The target is the addiction module toxin RelE from Coriobacteriia.

Target sequence: MPSVELRIADEFVEALAEVYSEHVLAGIEMALNSLKLFPESGSPRVRQSLIARYGEGLRQLVVSHFVIVYRYRSNTVDALALVYGPTIV

Starting nanobody, numbered sequentially along the chain: QLQLVESGGGLVQAGGSMRLSCAASGTGYFFMMGWHRQAPGKQRELVAKIAGERTEYDDSVKGRFTISRDNTKNTVYLQMNSLKVEDTAVYYCAANEILSGIRLYWGQGTQVTVSS

The predicted pose of the binder on its target:
């Protein structure tokens, strides 16, 4: 079986650079690595505002107060955004 | 083993220009790279950093220094224009890795000396 490819979008990277807690960063890393093994583990119940911005097929994982927004398609996980949960409307 | 290798330092006259480069060796994913500097008797301070397309500069270098990164490689550059004597310092490359552990790496430093 081919391994799942992980791609990290620039928007995700830019948000990641603003996370100062090593504990939170480690949690985000663990979540990203888990998606390479279990790409469908994230919830498909994603807010309409995120769907409007990033398109269909989204899933999300929560890490601390952050939400990893990703899409799994064709053996590829695209980590699209890292969003601070309280700002999601 | 990850190493950061700086190059490009040296002696330059005030008003001149210099370009520093830093290459990360190894297979890590570096989500943020940047430059810090340390003048004699002072604390190491951030000069510039880059993550994705976002850049950040210390106020003292805005408009004079430009950070950039090779879009396919783990190499970062610092273009320093309109250099001042106050820019004299040891310049350190820094990089943050993810996916193979969360780590901050520092280069050995390169001396930049600006003479009047």
């Amino acid at each position: 079986m081919p391994s799942v490819e992980l791609r990290i979008a620039d928007e995700f990277v830019e948000a990641l650079a603003e996370v100062y807690s090593e504990h939170v960063l480690a949690g985000i890393e663990m979540a990203l690595n888990s998606l390479k093994l279990f790409p469908e583990s994230g919830s498909p119940r994603v807010r309409q505002s995120l769907i409007a911005r990033y398109g269909e097929g989204l899933r999300q994982l929560v890490v601390s107060h952050f939400v990893i927004v990703y899409r799994y398609r064709s053996n590829t996980v695209d980590a699209l955004a890292l969003v601070y949960g309280p700002t999601i409307v | 083993q990850l190493q950061l290798v700086e190059s490009g330092g040296g002696l330059v006259q005030a008003g001149g220009s210099m370009r520093l480069s830093c290459a990360a060796s190894g297979t890590g994913y570096f989500f943020m790279m940047g430059w810090h500097r340390q003048a004699p008797g002072k604390q190491r301070e951030l000069v510039a950093k880059i993550a994705g397309e976002r850049t950040e500069y210390d106020d003292s270098v805005k408009g004079r220094f430009t950070i950039s990164r090779d879009n396919t490689k783990n190499t970062v550059y610092l273009q320093m224009n309109s250099l001042k004597v106050e820019d004299t310092a040891v310049y350190y490359c820094a990089a943050n890795e993810i996916l193979s552990g969360i780590r901050l790496y520092w280069g050995q430093g390169t001396q930049v000396t600006v003479s009047s």

All structures and binding effects here are computed, and only experiments could confirm them.

Step 1: What do Y29L in CDR1, A51K and E53Y in CDR2, and I102W in CDR3 do to the nanobody? The starting sequence is the template, meaning the best design so far. It has no reliable placement on the target, so its contacts are unknown.

Result: The modelled interaction gets weaker, and the template stays. The variant cannot be placed either, leaving the loss unexplained.

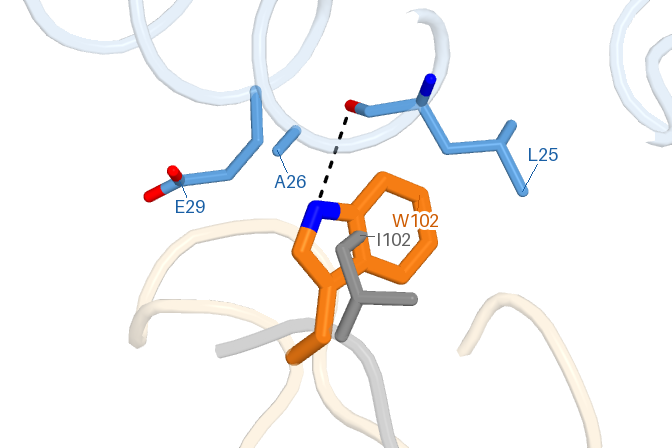
I102W near target L25, A26 and E29, with the old side chain gray, the new one orange and target residues blue. The close-ups each come from a single predicted structure, whose polar contacts are dashed; the text follows the consensus of the predictions, so the two can differ.

Step 2: What happens when F31L trades an aromatic ring in CDR1 for a smaller, branched side chain? The partners of binder F31 are undefined in this template.

Result: The substitution is expected to reduce affinity and is dropped. There is still no trustworthy pose to show why.

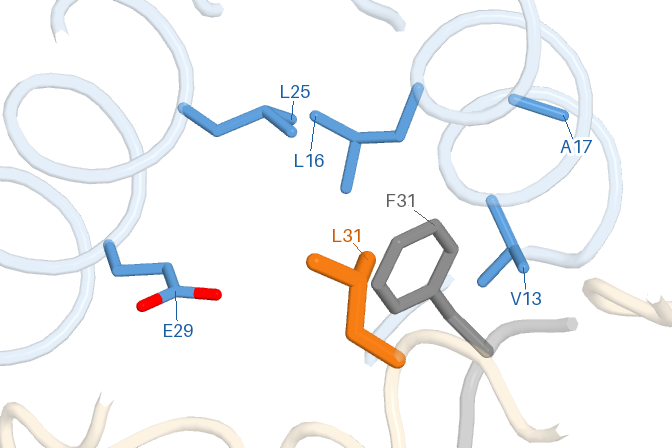
F31L with target V13, L16, A17, L25 and E29.

Step 3: How does the nanobody respond to R54K in CDR2 together with S100R in CDR3? One keeps a positive charge and the other adds one. Neither old residue has assignable contacts.

Result: The modelled interaction gets much stronger, and this variant becomes the template. In a now well-defined pose, binder K54 lies against target E14 and forms a salt bridge with E18, while binder R100 makes a backbone hydrogen bond to target E29. Positive charge plausibly suits these acidic helices, although the step does not separate the two substitutions.

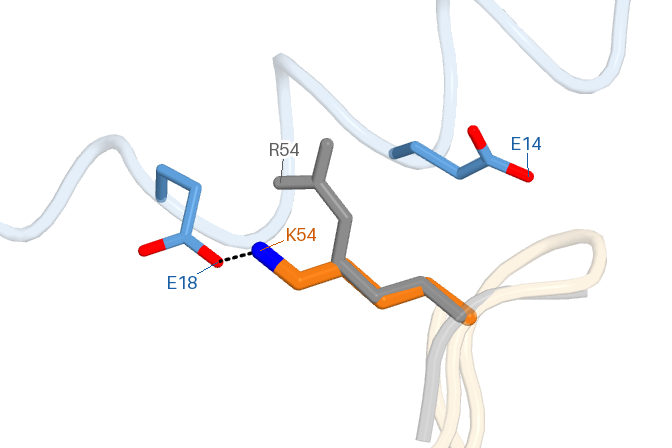
R54K beside target E14 and E18.

Step 4: What follows from combining Y29I, E53N, K54Y and L99N? Binder Y29 rests on target I8, and E53 sits near the like-charged target D10 while making a backbone hydrogen bond to E14. Binder K54 pairs with target E18, and L99 meets target L6 and L32, with backbone hydrogen bonds to E29 and N33.

Result: Predicted affinity falls sharply, and the set is discarded. No clear pose remains. Losing the salt bridge and putting polar asparagine on a hydrophobic patch could both contribute.

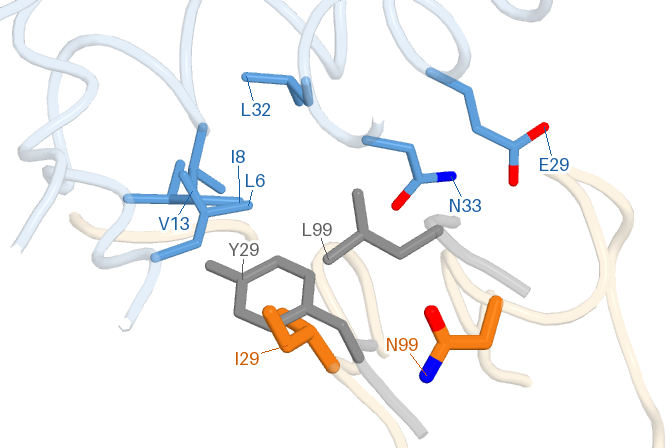
L99N and Y29I laid onto the template's pose, with target L6, I8, V13, E29, L32 and N33.

Step 5: What does reversing a charge with E53R do? The binder's glutamate lies close to acidic target D10 and has a backbone hydrogen bond to target E14.

Result: The modelled interaction weakens, so E53 stays. Arginine keeps the backbone bond, packs against target E14 and adds a salt bridge to it. These contacts look favorable and do not explain the loss, a reminder that an extra salt bridge need not improve a design.

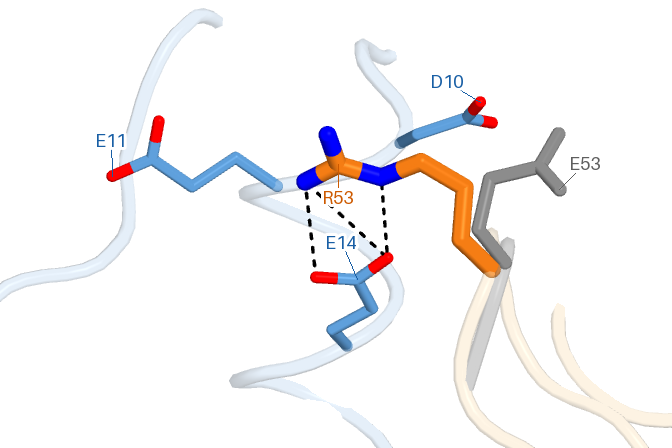
E53R among target D10, E11 and E14.

Step 6: How do Y29N and G101E fare together? Binder Y29 contacts target I8, and G101 in CDR3 makes a backbone hydrogen bond to target E29.

Result: The pair is expected to reduce affinity greatly and is not kept. The binder's position becomes uncertain. The new glutamate may be repelled by target E29, and asparagine offers little hydrophobic surface to I8.

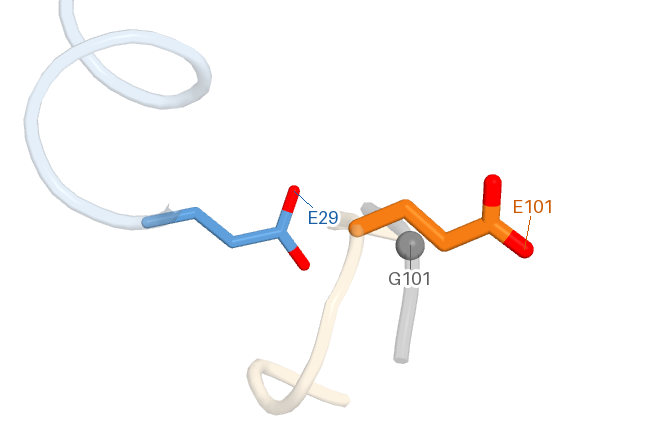
G101E laid onto the template's pose, beside target E29.

Step 7: What is the effect of adding a side chain with G52L? This CDR2 glycine only grazes target D10, V13 and E14.

Result: The modelled interaction gets far weaker, and glycine is retained. With no dependable pose, the reason is an inference: the loop may run too close to the helix to admit leucine, or may need glycine's backbone freedom.

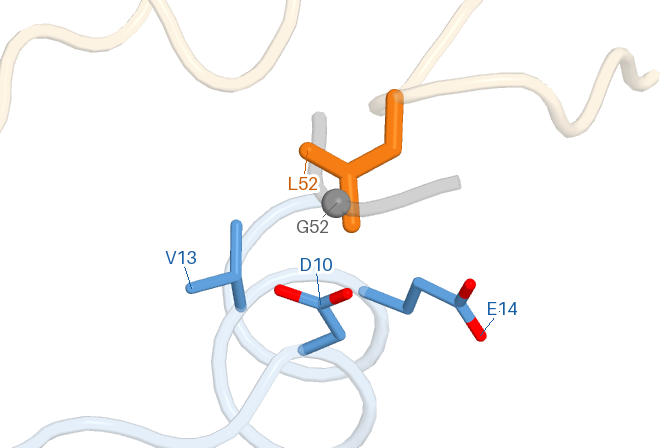
G52L facing target D10, V13 and E14.

Step 8: And what of removing a side chain with I102G? Binder I102 nestles against target L25 and A26.

Result: A large loss of affinity is predicted, so I102 remains. The variant finds no settled position. Glycine probably gives up hydrophobic contact with the helix and may also loosen CDR3.

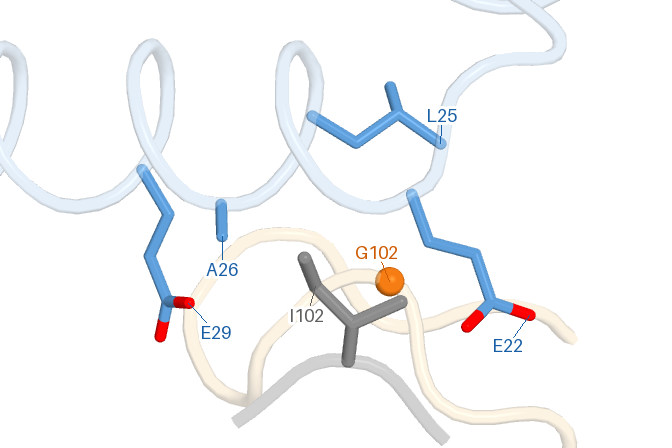
I102G with target E22, L25, A26 and E29.

Step 9: What changes when Y29F removes a hydroxyl from CDR1? The binder's tyrosine leans on I8, in a strand of the target.

Result: The substitution is expected to enhance affinity and enters the template. Binder F29 keeps the contact with target I8 and also reaches V13 on a helix. The less polar ring probably fits well between these hydrophobic side chains.

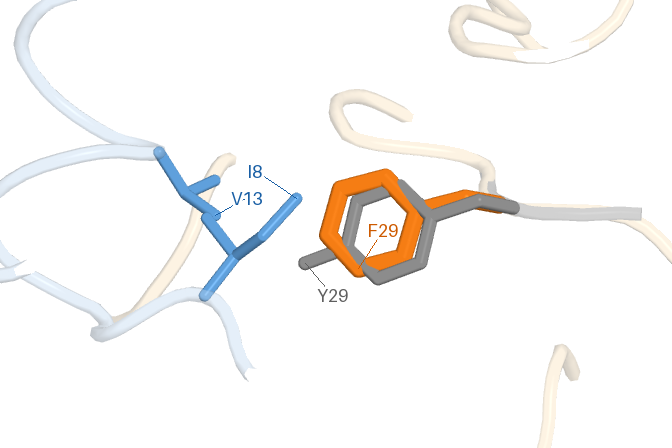
Y29F next to target I8 and V13.

Step 10: How does F31V affect the new template? Binder F31 covers target L16 and A17.

Result: The modelled interaction becomes much weaker, and valine is rejected. The pose is no longer reliable. Together with F31L in step 2, this suggests that smaller aliphatic side chains cannot replace the broad surface of a ring here.

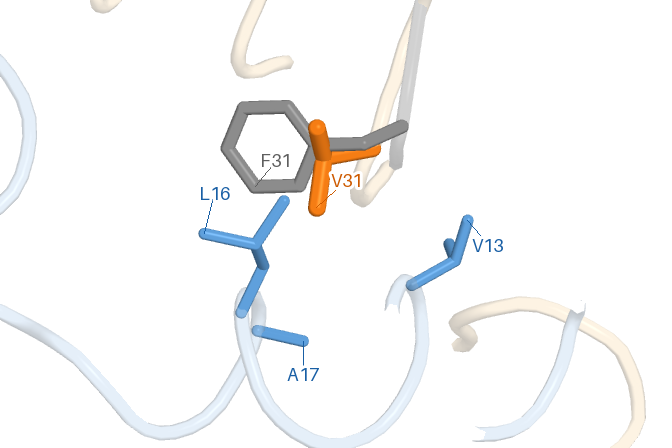
F31V near target V13, L16 and A17.

Step 11: What comes of F31P, A51L, L99V and G101L together? Binder F31 contacts target L16 and A17, and A51 brushes target V13, E14 and A17. Binder L99 sits on target L6 and L32, and both it and G101 have backbone hydrogen bonds to target E29.

Result: Expected affinity drops steeply, leaving the template unchanged. The variant cannot be placed with confidence. Lost packing at binder positions 31 and 99, or crowding at 51 and 101, could be responsible.

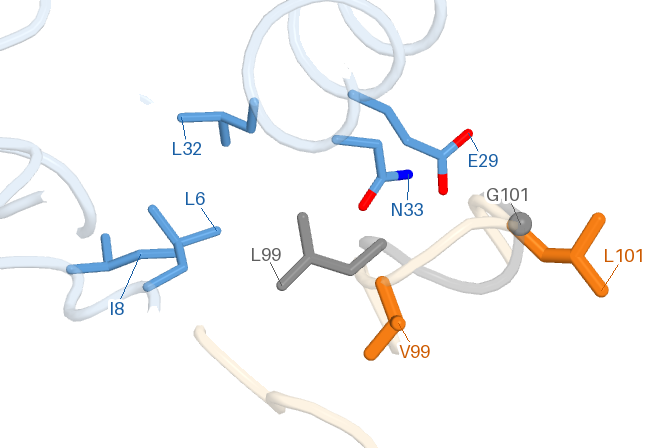
L99V and G101L laid onto the template's pose, with target L6, I8, E29, L32 and N33.

Step 12: Where do F29D, F31Y, A51G and K54R take the design? Binder F29 touches target I8 and V13, F31 touches target L16 and A17, and A51 skims the same helix. Binder K54 engages target E14 and E18.

Result: The modelled interaction gets far weaker, and the set is dropped. No convincing pose emerges. Charged aspartate against hydrophobic residues is a plausible cause, though the other substitutions may contribute.

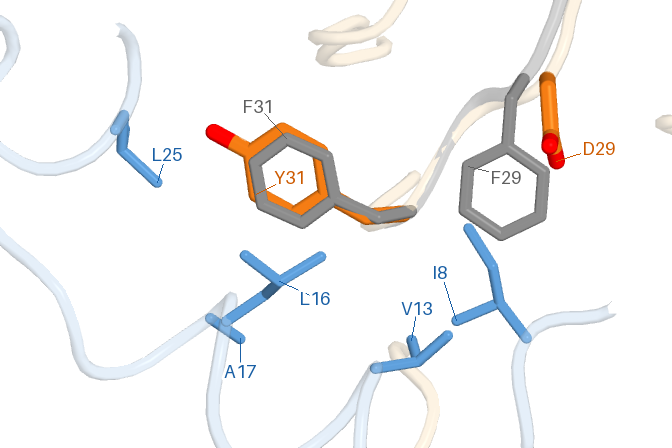
F31Y and F29D laid onto the template's pose, with target I8, V13, L16, A17 and L25.

Step 13: What happens with F29Y, F31Y, M32L and E53S? Binder F29 contacts target I8 and V13, F31 contacts target L16 and A17, and M32 also meets A17. Binder E53 has its backbone bond to target E14 and lies near D10.

Result: The modelled interaction gets stronger, and all four pass into the template. Binder Y29 touches target I8 but loses V13, while Y31 and L32 keep their predecessors' partners. Binder S53 retains the backbone bond, gains another hydrogen bond to target E14 and removes the like charge near D10. That may outweigh undoing step 9, but no substitution can be credited alone.

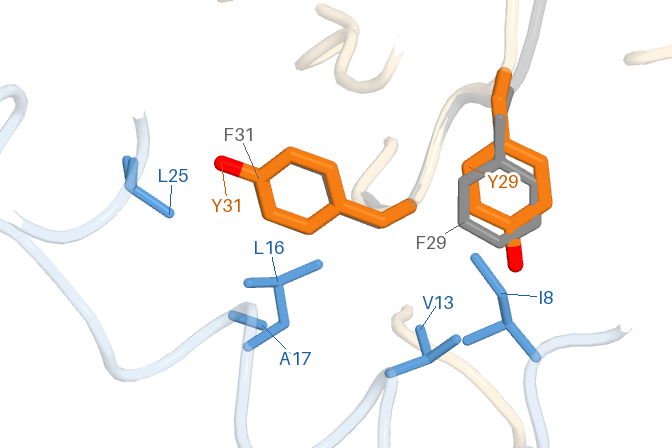
F31Y and F29Y with target I8, V13, L16, A17 and L25.

Step 14: What does replacing a charge with a neutral amide, R100N, do? Binder R100 makes a backbone hydrogen bond to target E29.

Result: Predicted affinity is essentially unchanged, and the template keeps arginine. Asparagine makes the same bond, suggesting that the backbone matters more here than the charge.

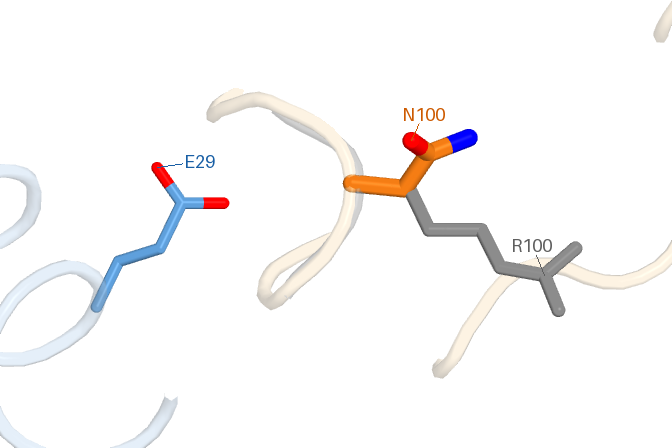
R100N beside target E29.

Step 15: How does the template respond to Y31F, S53E, R100S and I102G? Binder Y31 lies on target L16 and A17, while S53 and R100 hydrogen-bond to target E14 and E29, respectively. Binder I102 packs against target L25, A26 and E29.

Result: The combination is expected to reduce affinity severely and is set aside. Its contacts cannot be assigned. I102G, damaging alone in step 8, is a likely contributor, and restoring negative charge near target D10 may add to the loss.

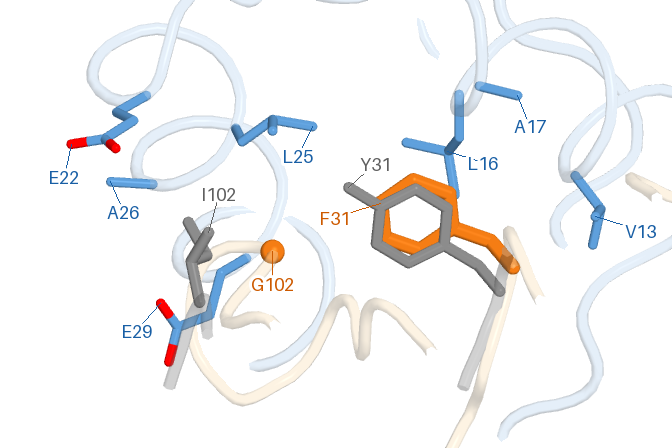
Y31F and I102G with target V13, L16, A17, L25, A26 and E29.

Step 16: What if Y31F and I102G come with G52S and K54R instead? Binder Y31 and I102 have the contacts just described, G52 lightly touches target D10, V13 and E14, and K54 bridges to target E18.

Result: The modelled interaction is again much weaker, so the template holds. The pose is undefined. The missing isoleucine could account for this, which leaves the individual effects of the other substitutions unknown.

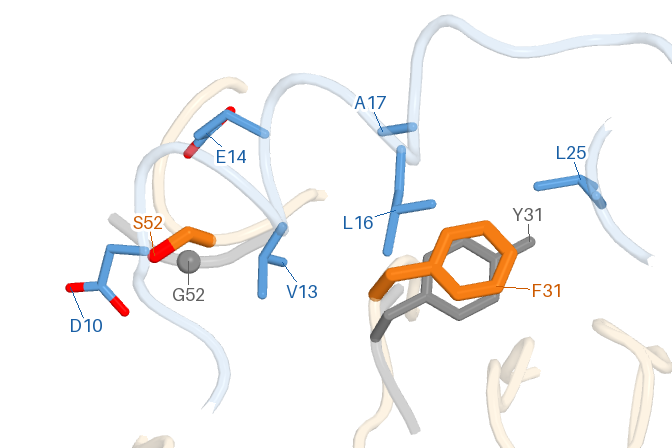
Y31F and G52S with target D10, V13, E14, L16, A17 and L25.

Step 17: What do G52D and L99V do as a pair? Binder G52 lies by target D10, V13 and E14. Binder L99 contacts target L6 and L32, with backbone bonds to E29 and N33.

Result: Much lower affinity is predicted, and neither is carried forward. The binder has no secure placement. Aspartate would face acidic neighbors, and the shorter valine may fail to reach the target's leucines.

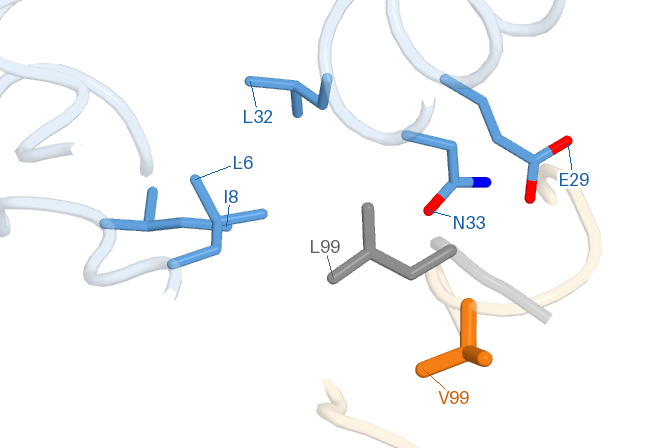
L99V laid onto the template's pose, with target L6, I8, E29, L32 and N33.

Step 18: How do rings fare in CDR3, with L99H and I102F? Binder L99 rests on target L6 and L32, and I102 on target L25, A26 and E29.

Result: The modelled interaction weakens greatly, and the template stands. No reliable pose survives. Flat rings may fit poorly where branched side chains sat, and histidine adds polarity, but the two effects are not separated.

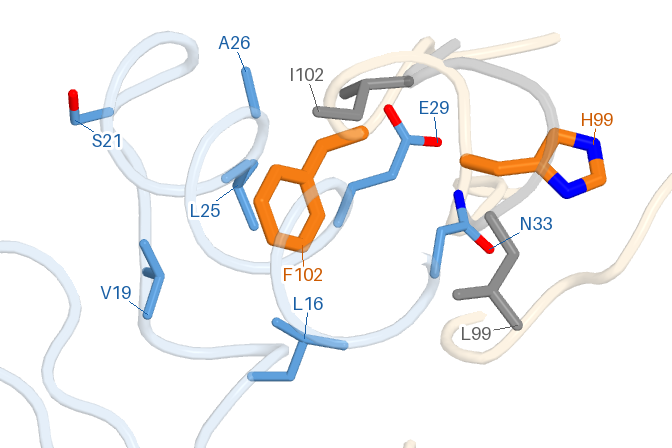
L99H and I102F laid onto the template's pose, with target L16, L25, A26, E29 and N33.

The best design in the series is the template from step 13: QLQLVESGGGLVQAGGSMRLSCAASGTGYFYLMGWHRQAPGKQRELVAKIAGSKTEYDDSVKGRFTISRDNTKNTVYLQMNSLKVEDTAVYYCAANEILRGIRLYWGQGTQVTVSS

It differs from the start by F31Y, M32L, E53S, R54K and S100R, with a confidently modelled interface and far stronger predicted binding.

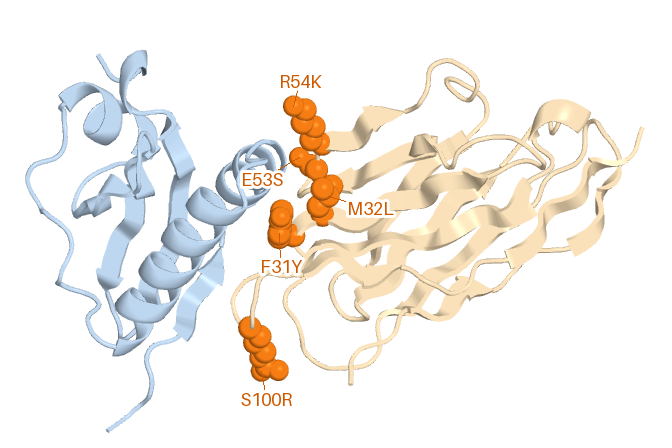
The final complex, with the target pale blue, the binder pale orange and side chains that differ from the start as orange spheres.

The predictions favor a binder that covers this target's hydrophobic patches and offers polar partners to its glutamates. In CDR1, that means aromatic rings at position 29, against target I8, and at 31, against target L16 and A17, with binder L32 also meeting A17. Phenylalanine outranks tyrosine at 29 when compared alone, whereas leucine and valine at 31 lower predicted affinity.

In CDR2, the favored arrangement is glycine at 52, serine at 53 bonding to target E14, and lysine at 54 pairing with target E18, although the latter two are only tested alongside other substitutions. In CDR3, binder I98, L99 and I102 supply branched hydrophobic side chains to target L6, L16, L25, A26 and L32. Binder positions 99 to 101 make backbone hydrogen bonds to target E29, and position 100 accepts either arginine or asparagine.

The predictions argue against bulk at binder position 52, arginine at 53 and stripping the side chain from 102. With less certainty, because the evidence comes from combined substitutions, they also disfavor replacing L99 or placing acidic residues at 29, 52 or 101.